Researcher: The target is a YbaB/EbfC family DNA-binding protein from Nocardiaceae. The site comprises a strand, the adjoining loop and nearby helices.

Target: MAVSFEDPGQAADQLANWAEDLQRKAQRYQGLHGRMAGLTVTETSDDNRVTVTVDNTGVPTDIRLAEQTRGMDPSAVAAELMSCLRKAQATLRREVTSMVQDTVGDDDAGAAIINQYAERFPNPEEAQEDSDKPKGPVDEDEYYRRDSWLQ

Starting nanobody: EVQLQASGGGLVQAGGSLRLSCAASGRTLNIYVTAWFRQAPGKEREFVTAIRWSDGSTSYTDSVKGRFTISRDNAKNTVYLEMNSLKPEDTAVYYCATSATVISPGNPGEEAYNYWGQGTQVTVSS

Predicted structure:
């Protein structure tokens, strides 16, 4: 290495390079934050009877029920709504992952954002992986009423 | 803002094939779903197909399922529509459109799309 920190001019150059790098990283993360803040996701259920819109935090901001829901049991409508909401949240997670990778690449801070969304919005398959038998009350209502949409 | 350029139209015999392209330029990081719509003479513009850029998920109107294939090239910011087994009723001006919000590719509404190309004419002779 031809550069030494004992030289005041070389030390000043190193500090300037670090400041420039920090500024470039800050600009990329500011751009990412703006894109994420504007992100909304709209998904429909498999039968197109329910439509859910979520904001960038996964909070539902709009729910629409098609005329076809008029003849459904309320519990079936509620189940389809929850399935659609989880679908929208899974899509949000996927879009955030793509956005982070495109904007900041494989940065540790970027990975932390991706993991935060993954923890909040697990895919149905990941939720099933965490099904280490919790010792909850074992009653037949819970056991036999497990909805396949969860799996 | 995003600009869309649709190309690849032309005259083709029934049973033939065409490939349409929709190239996006400008702020392409803000596009999430690209769709093709078409408008036949004397008819309302209708949804044909769409693709979501992030995961490649697609939707097709029933009349084109099995004959049309939408695809994307993220590196070129371009969406393609491969049209096979063309019929005279496929004759229309084909428009590409893109959404600046993440919508379902199955959303057929024109109001969900923010940016529109000029269109390319497809004519299928019998």
């Amino acid at each position: 290495m031809a550069v030494s920190f004992e030289d005041p001019g070389q030390a000043a150059d190193q500090l300037a390079n670090w400041a420039e790098d920090l500024q470039r990283k800050a600009q990329r993360y500011q751009g990412l934050h703006g894109r994420m803040a504007g992100l909304t996701v709209t998904e429909t259920s498999d039968d197109n009877r329910v439509t859910v819109t979520v904001d960038n935090t996964g909070v539902p901001t709009d729910i629409r029920l098609a005329e076809q829901t008029r003849g459904m049991d309320p519990s079936a409508v509620a189940a389809e709504l929850m399935s659609c909401l989880r679908k929208a949240q899974a899509t949000l997670r996927r879009e955030v992952t793509s956005m982070v990778q495109d904007t900041v690449g494989d940065d540790d801070a970027g990975a932390a954002i991706i993991n935060q969304y993954a923890e909040r919005f697990p895919n149905p398959e990941e939720a099933q992986e965490d099904s280490d038998k919790p010792k909850g009350p074992v009653d037949e209502d819970e056991y036999y009423r497990r909805d396949s949409w969860l799996q | 803002e995003v600009q869309l350029q649709a190309s690849g139209g032309g005259l083709v015999q029934a049973g033939g094939s065409l490939r349409l392209s929709c190239a996006a330029s400008g702020r392409t990081l803000n596009i999430y779903v690209t769709a093709w719509f078409r408008q036949a003479p004397g008819k309302e513009r209708e949804f044909v197909t769409a693709i979501r850029w992030s995961d490649g998920s697609t939707s097709y109107t029933d009349s084109v399922k099995g004959r049309f294939t939408i695809s994307r090239d993220n590196a070129k910011n371009t969406v393609y529509l491969e049209m096979n087994s063309l019929k005279p009723e496929d004759t229309a001006v084909y428009y590409c459109a893109t959404s600046a919000t993440v919508i379902s590719p199955g959303n057929p509404g024109e109001e969900a799309y923010n940016y529109w190309g000029q269109g390319t004419q497809v004519t299928v002779s019998s």

Modeller: Every structure and binding outcome here comes from computation rather than experiment. Numbering is sequential along each chain, with no antibody scheme.

Researcher: Binder L29 makes a backbone hydrogen bond to target R35, T101 grazes target T40, and N107 has no steady partner. Would L29V, T101Q and N107I disrupt binding?

Modeller: No, predicted binding improves greatly, and this mutant becomes the working design. In a shifted pose, V29 only brushes R35, Q101 hydrogen-bonds to T40, and I107 lies against target T42 and T44. Binder S104 also meets target E43. Isoleucine plausibly suits the threonine methyl groups, though no change is isolated.

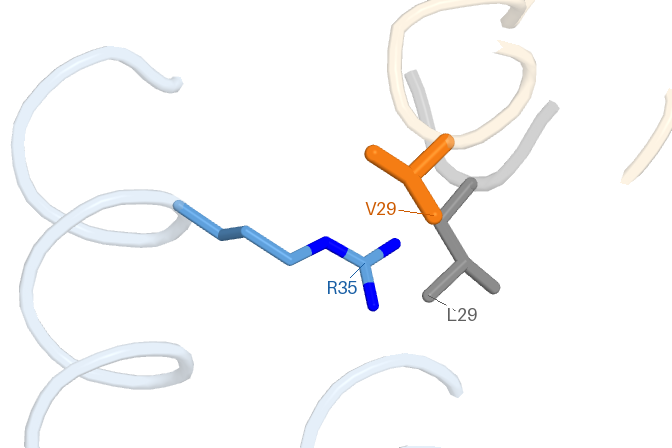
L29V beside target R35, with the old side chain gray, the new one orange and the target blue. Dashes in these pictures mark polar contacts in a single prediction; only those that persist from model to model count as bonds in the text.

Researcher: Binder S54 hydrogen-bonds to target E95, and I107 covers those threonines. Are S54R and I107V worth making?

Modeller: Probably not; binding is predicted to fall sharply. R54 forms a salt bridge with E95 and a hydrogen bond with target S98, while binder Y32 and E111 gain contacts with target E95 and R64, respectively. But the shorter V107 scarcely reaches the threonines, and binder D55 loses its salt bridge to target R94. Those losses may outweigh the gains.

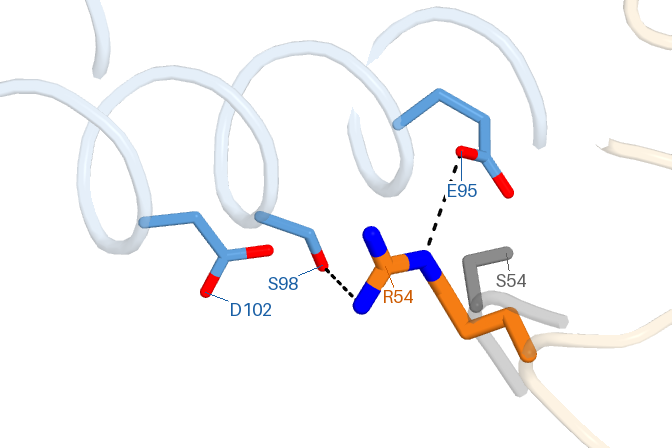
S54R with target E95, S98 and D102.

Researcher: Binder D55 pairs with target R94. Does D55K retain, exceed or fall short of the working design's binding?

Modeller: It falls far short in the prediction, with no reliable placement on the target. Lysine puts a positive charge where an acid faced arginine, probably turning attraction into repulsion.

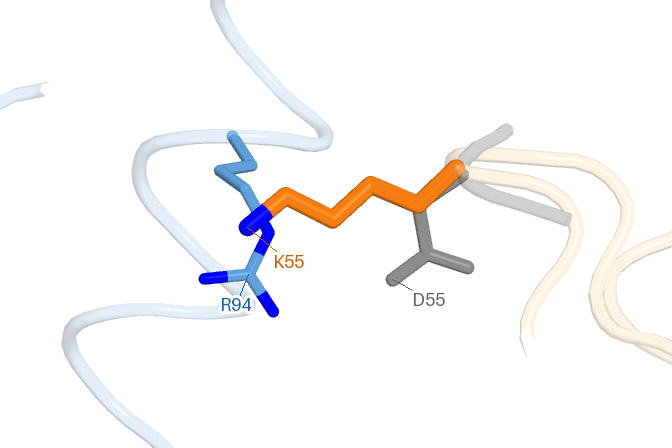
D55K overlaid on the earlier pose, with target R94.

Researcher: Binder R52 salt-bridges target E43 but sits near the positive target R94. Binder S104 pairs backbones with target T42 and rests against E43, while P108 has no steady contact. Does the R52L, S104T, P108I mutant lose affinity?

Modeller: Yes, a large loss is predicted. L52 gives up the bridge and grazes target E95, and I108 finds no partner. T104 keeps the old contacts, adding a hydrogen bond to E43 and packing against target T44. These contacts don't reveal which change is costly.

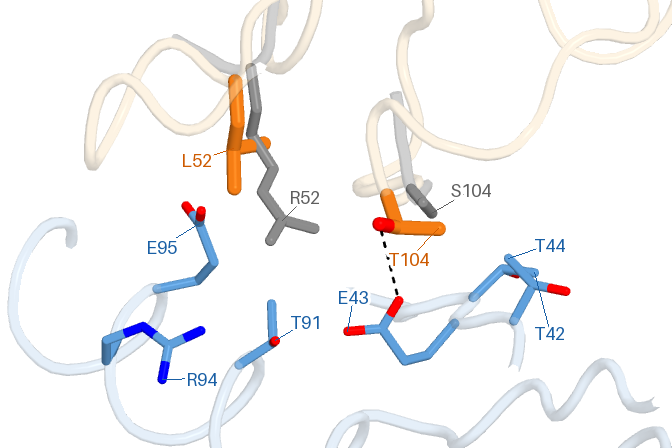
S104T and R52L with target T42, E43, T44, R94 and E95.

Researcher: Assume I107Y replaces the isoleucine lying on target T42 and T44. Is binding predicted to drop?

Modeller: Yes, it is predicted to drop steeply. Y107 holds no lasting contact, suggesting that this patch fits a branched aliphatic side chain better than a large ring.

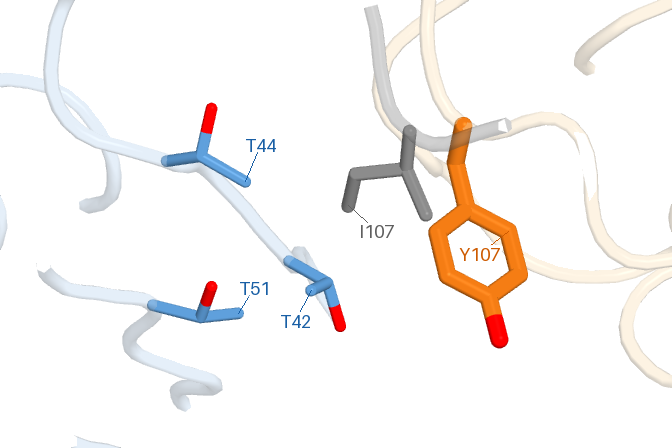
I107Y with target T42, T44 and T51.

Researcher: Would S54M, replacing the serine that hydrogen-bonds to target E95, disrupt binding?

Modeller: Yes, modelled binding is badly disrupted. The pose moves and methionine leans against E95. A greasy side chain is probably a poor substitute for a hydroxyl beside that carboxylate.

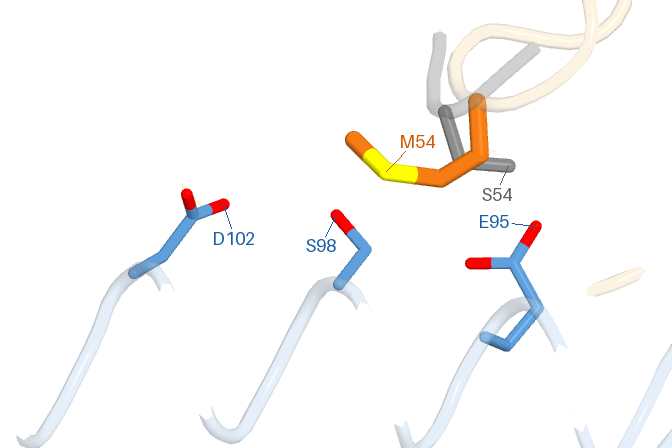
S54M with target E95, S98 and D102.

Researcher: Binder S54 and D55 engage target E95 and R94. Are S54G and D55A worthwhile together?

Modeller: Probably not; predicted binding falls a long way, and no convincing bound arrangement emerges. Removing both polar groups likely releases CDR2 from the target helix.

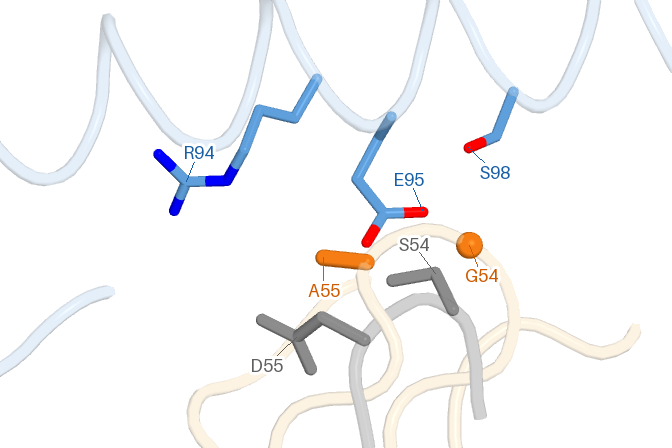
D55A and S54G with target R94, E95 and S98.

Researcher: Binder Q101 hydrogen-bonds to target T40, while V102 touches target V41 and E95 and pairs backbones with T42. Does the Q101R, V102I mutant retain, exceed or fall short of current binding?

Modeller: It retains about the same predicted binding, so the working design stays. R101 only skims T40, while I102 keeps valine's contacts and adds target L39. Extra packing may offset the lost hydrogen bond.

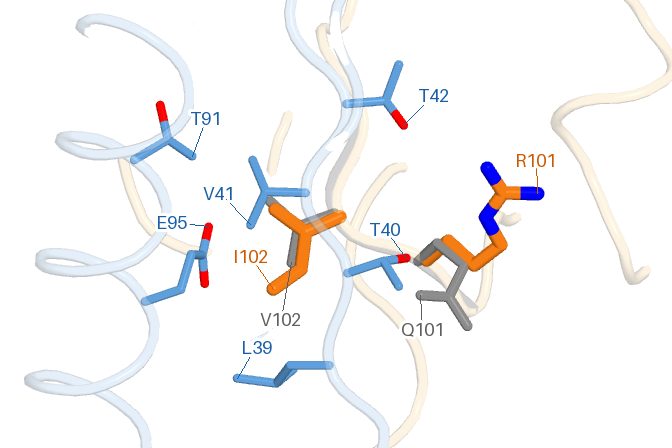
V102I and Q101R near target L39, T40, V41 and E95, with the old binder overlaid on the new pose.

Researcher: Binder G106 just brushes target N48. Does G106R lose affinity?

Modeller: No, it gains predicted affinity and joins the working design. Arginine lies along target T44 and D46, hydrogen-bonding to N48 and the backbones of target S45 and D46. Its length and hydrogen-bond donors probably suit this acidic loop, which glycine hardly reaches.

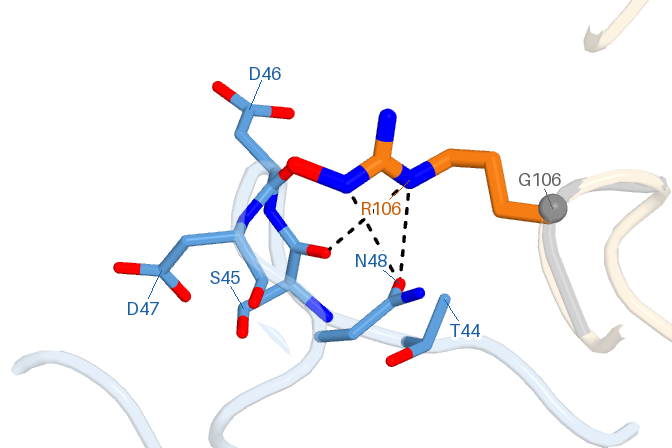
G106R with target T44, S45, D46, D47 and N48.

Researcher: Binder Y32 rests on target L39 and M99, R52 bridges to target E43, and S104 sits against target T42 and E43. With Y32P, R52Y and S104R, is binding predicted to drop?

Modeller: Yes, a severe drop is predicted, and the binder's position becomes uncertain. Proline removes aromatic packing, and arginine may crowd the paired strands, but the effects can't be separated.

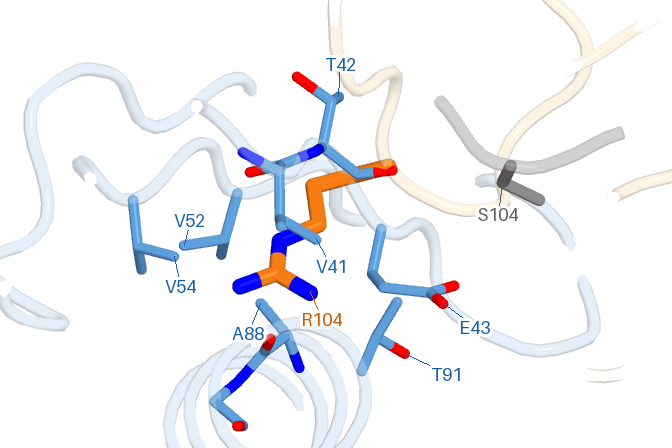
S104R overlaid on the earlier pose, with target V41, T42, E43 and T91.

Researcher: Binder S54 and D55 hold target E95 and R94, and I103 grazes target T42. Would S54G, D55Y and I103P disrupt binding?

Modeller: Yes, computed binding is much weaker, with no dependable docking. Both polar contacts are presumably lost, and proline may distort the CDR3 stretch that pairs with the target strand.

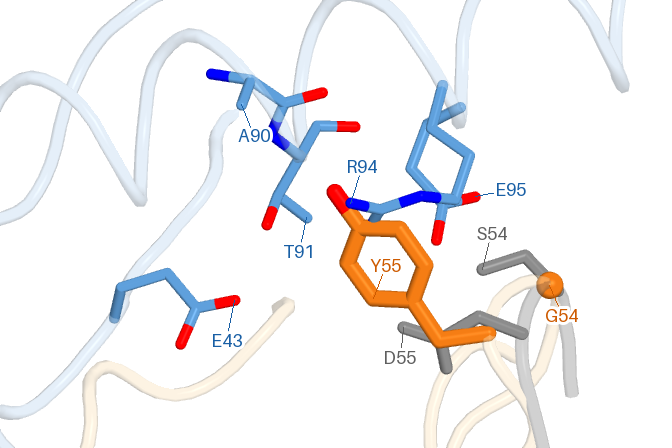
D55Y and S54G overlaid on the earlier pose, with target T91, R94 and E95.

Researcher: Binder Y32 covers target L39 and M99, and D55 pairs with target R94. Are Y32P and D55G worth it?

Modeller: Probably not; binding is expected to fall heavily. The pose shifts, and neither new residue keeps hold of the target. Losing hydrophobic packing and a salt bridge together is the likely cause.

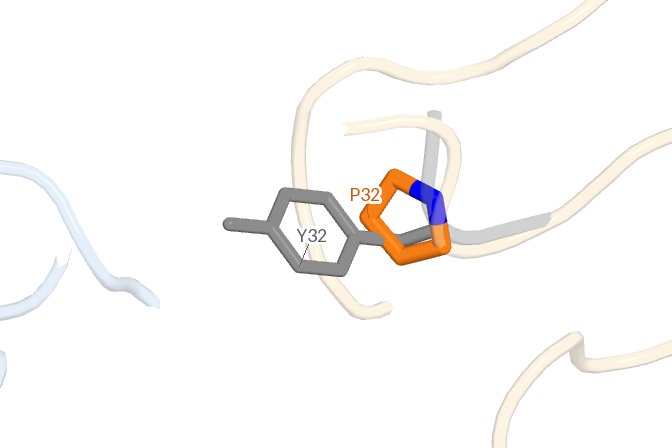
Y32P, with the old binder overlaid on the new pose.

Researcher: Binder R52 bridges to target E43 near target R94, and A112 has no steady partner. Does the R52L, A112G mutant retain, exceed or fall short of the working design's binding?

Modeller: It exceeds it in the prediction, and both changes carry forward. L52 only grazes target E95, and G112 stays free. As the pose shifts, binder S104 hydrogen-bonds to E43, I107 packs against it too, and binder E111 salt-bridges target R64. Removing arginine may ease repulsion from R94 and free E43 for CDR3. Yet R52L also appears in the much poorer mutant with S104T and P108I, so the accompanying changes seem to matter.

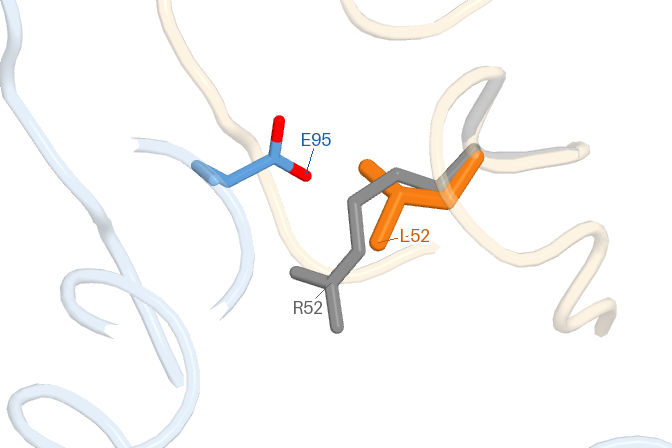
R52L near target E95, with the old binder overlaid on the new pose.

Researcher: Binder S104 now hydrogen-bonds to target E43 as well as pairing backbones with target T42. Does S104A lose affinity?

Modeller: Yes, much of the predicted affinity goes, and no trustworthy pose remains. Alanine lacks only the hydroxyl, which suggests that its bond to E43 helps anchor CDR3.

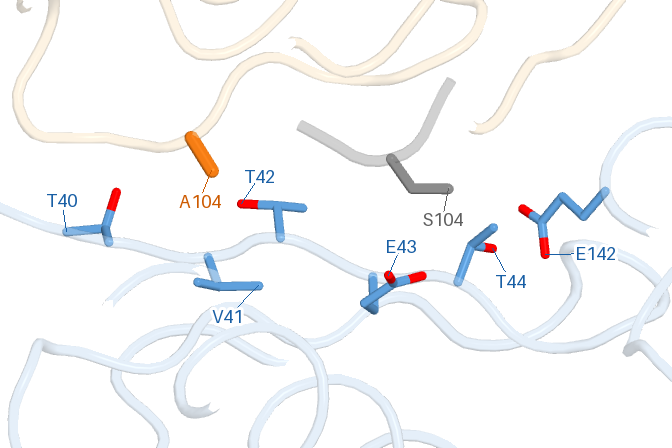
S104A overlaid on the earlier pose, with target T42, E43 and T44.

Researcher: Binder S57 has no steady contact, while I107 spans target T42, E43 and T44. Assuming S57T and I107T, is binding predicted to drop?

Modeller: Yes, the predicted drop is large. T57 remains unengaged and T107 keeps only T44. The pose moves, and binder R106 loses its T44 packing and its bond to the target S45 backbone. The smaller, more polar residue at 107 may support its neighbour less well.

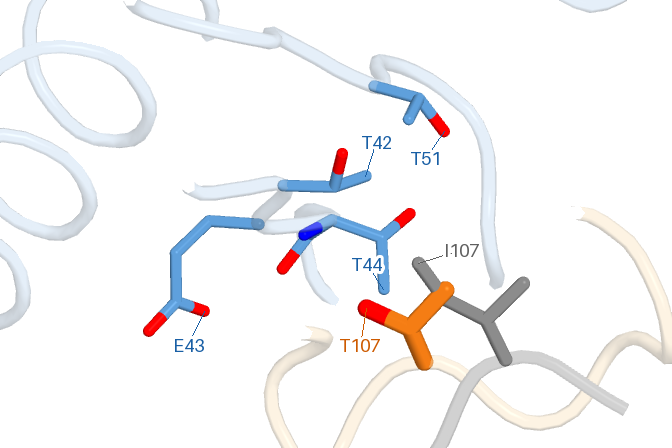
I107T with target T42, E43, T44 and T51.

Researcher: Binder S59 has no steady partner, R106 grips target T44, S45, D46 and N48, and E111 pairs with target R64. Would S59Y, R106K and E111Y disrupt binding?

Modeller: Yes, predicted binding suffers greatly. In a shifted pose, Y59 stays free and Y111 merely packs against R64. K106 salt-bridges D46 and keeps the backbone bond to N48, but loses arginine's packing and its bonds to the S45 and D46 backbones. Lysine probably can't reproduce that network, though the lost R64 bridge may also count.

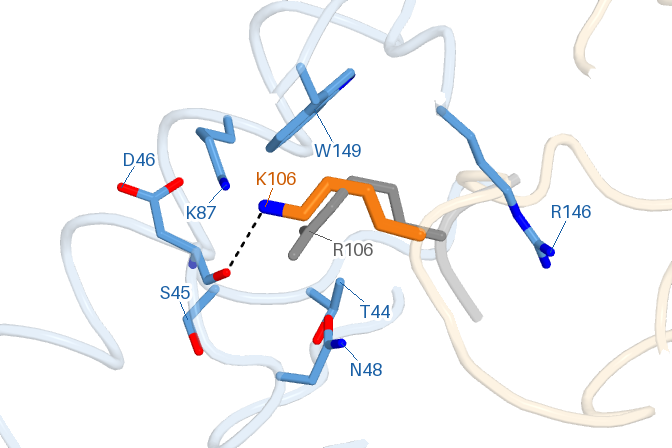
R106K with target T44, S45, D46, N48 and K87.

Researcher: Which design comes out best?

Modeller: The one carrying L29V, R52L, T101Q, G106R, N107I and A112G. It is predicted to bind far better than the start, with a confidently modelled interface.

Final nanobody: EVQLQASGGGLVQAGGSLRLSCAASGRTVNIYVTAWFRQAPGKEREFVTAILWSDGSTSYTDSVKGRFTISRDNAKNTVYLEMNSLKPEDTAVYYCATSAQVISPRIPGEEGYNYWGQGTQVTVSS

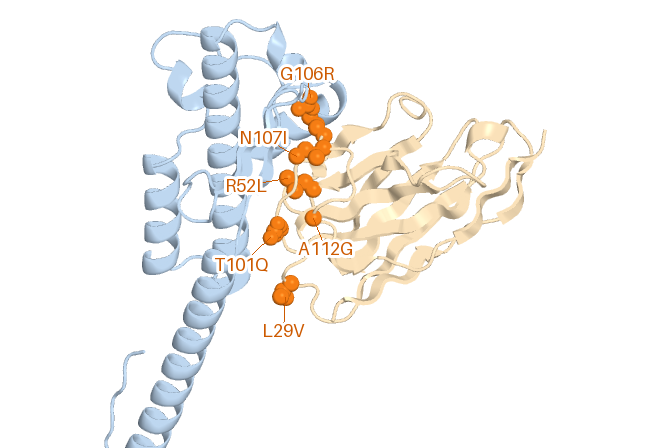
The final complex, with the target pale blue, the binder pale orange and side chains that differ from the start as orange spheres.

Researcher: What does this target want from a binder?

Modeller: The predictions favor a CDR3 whose positions 102 and 104 pair backbones with target T40 and T42. They favor a branched hydrophobe at 102, serine at 104 for target E43, arginine at 106 for the acidic loop, and isoleucine at 107 over the threonines. Around that core, they favor keeping binder Y32 on target L39 and M99, a small hydroxyl at 54 for target E95, and acids at 55 and 111 facing target R94 and R64, though the evidence for 32 and 111 comes only from combined changes. Position 52 can do without its salt bridge.

They disfavor a positive charge at 55, bulk at 54, losing the hydroxyl at 104, and an aromatic ring at 107. Mutants with smaller residues at 107 or proline at 32 or 103 also fare poorly, always alongside other changes.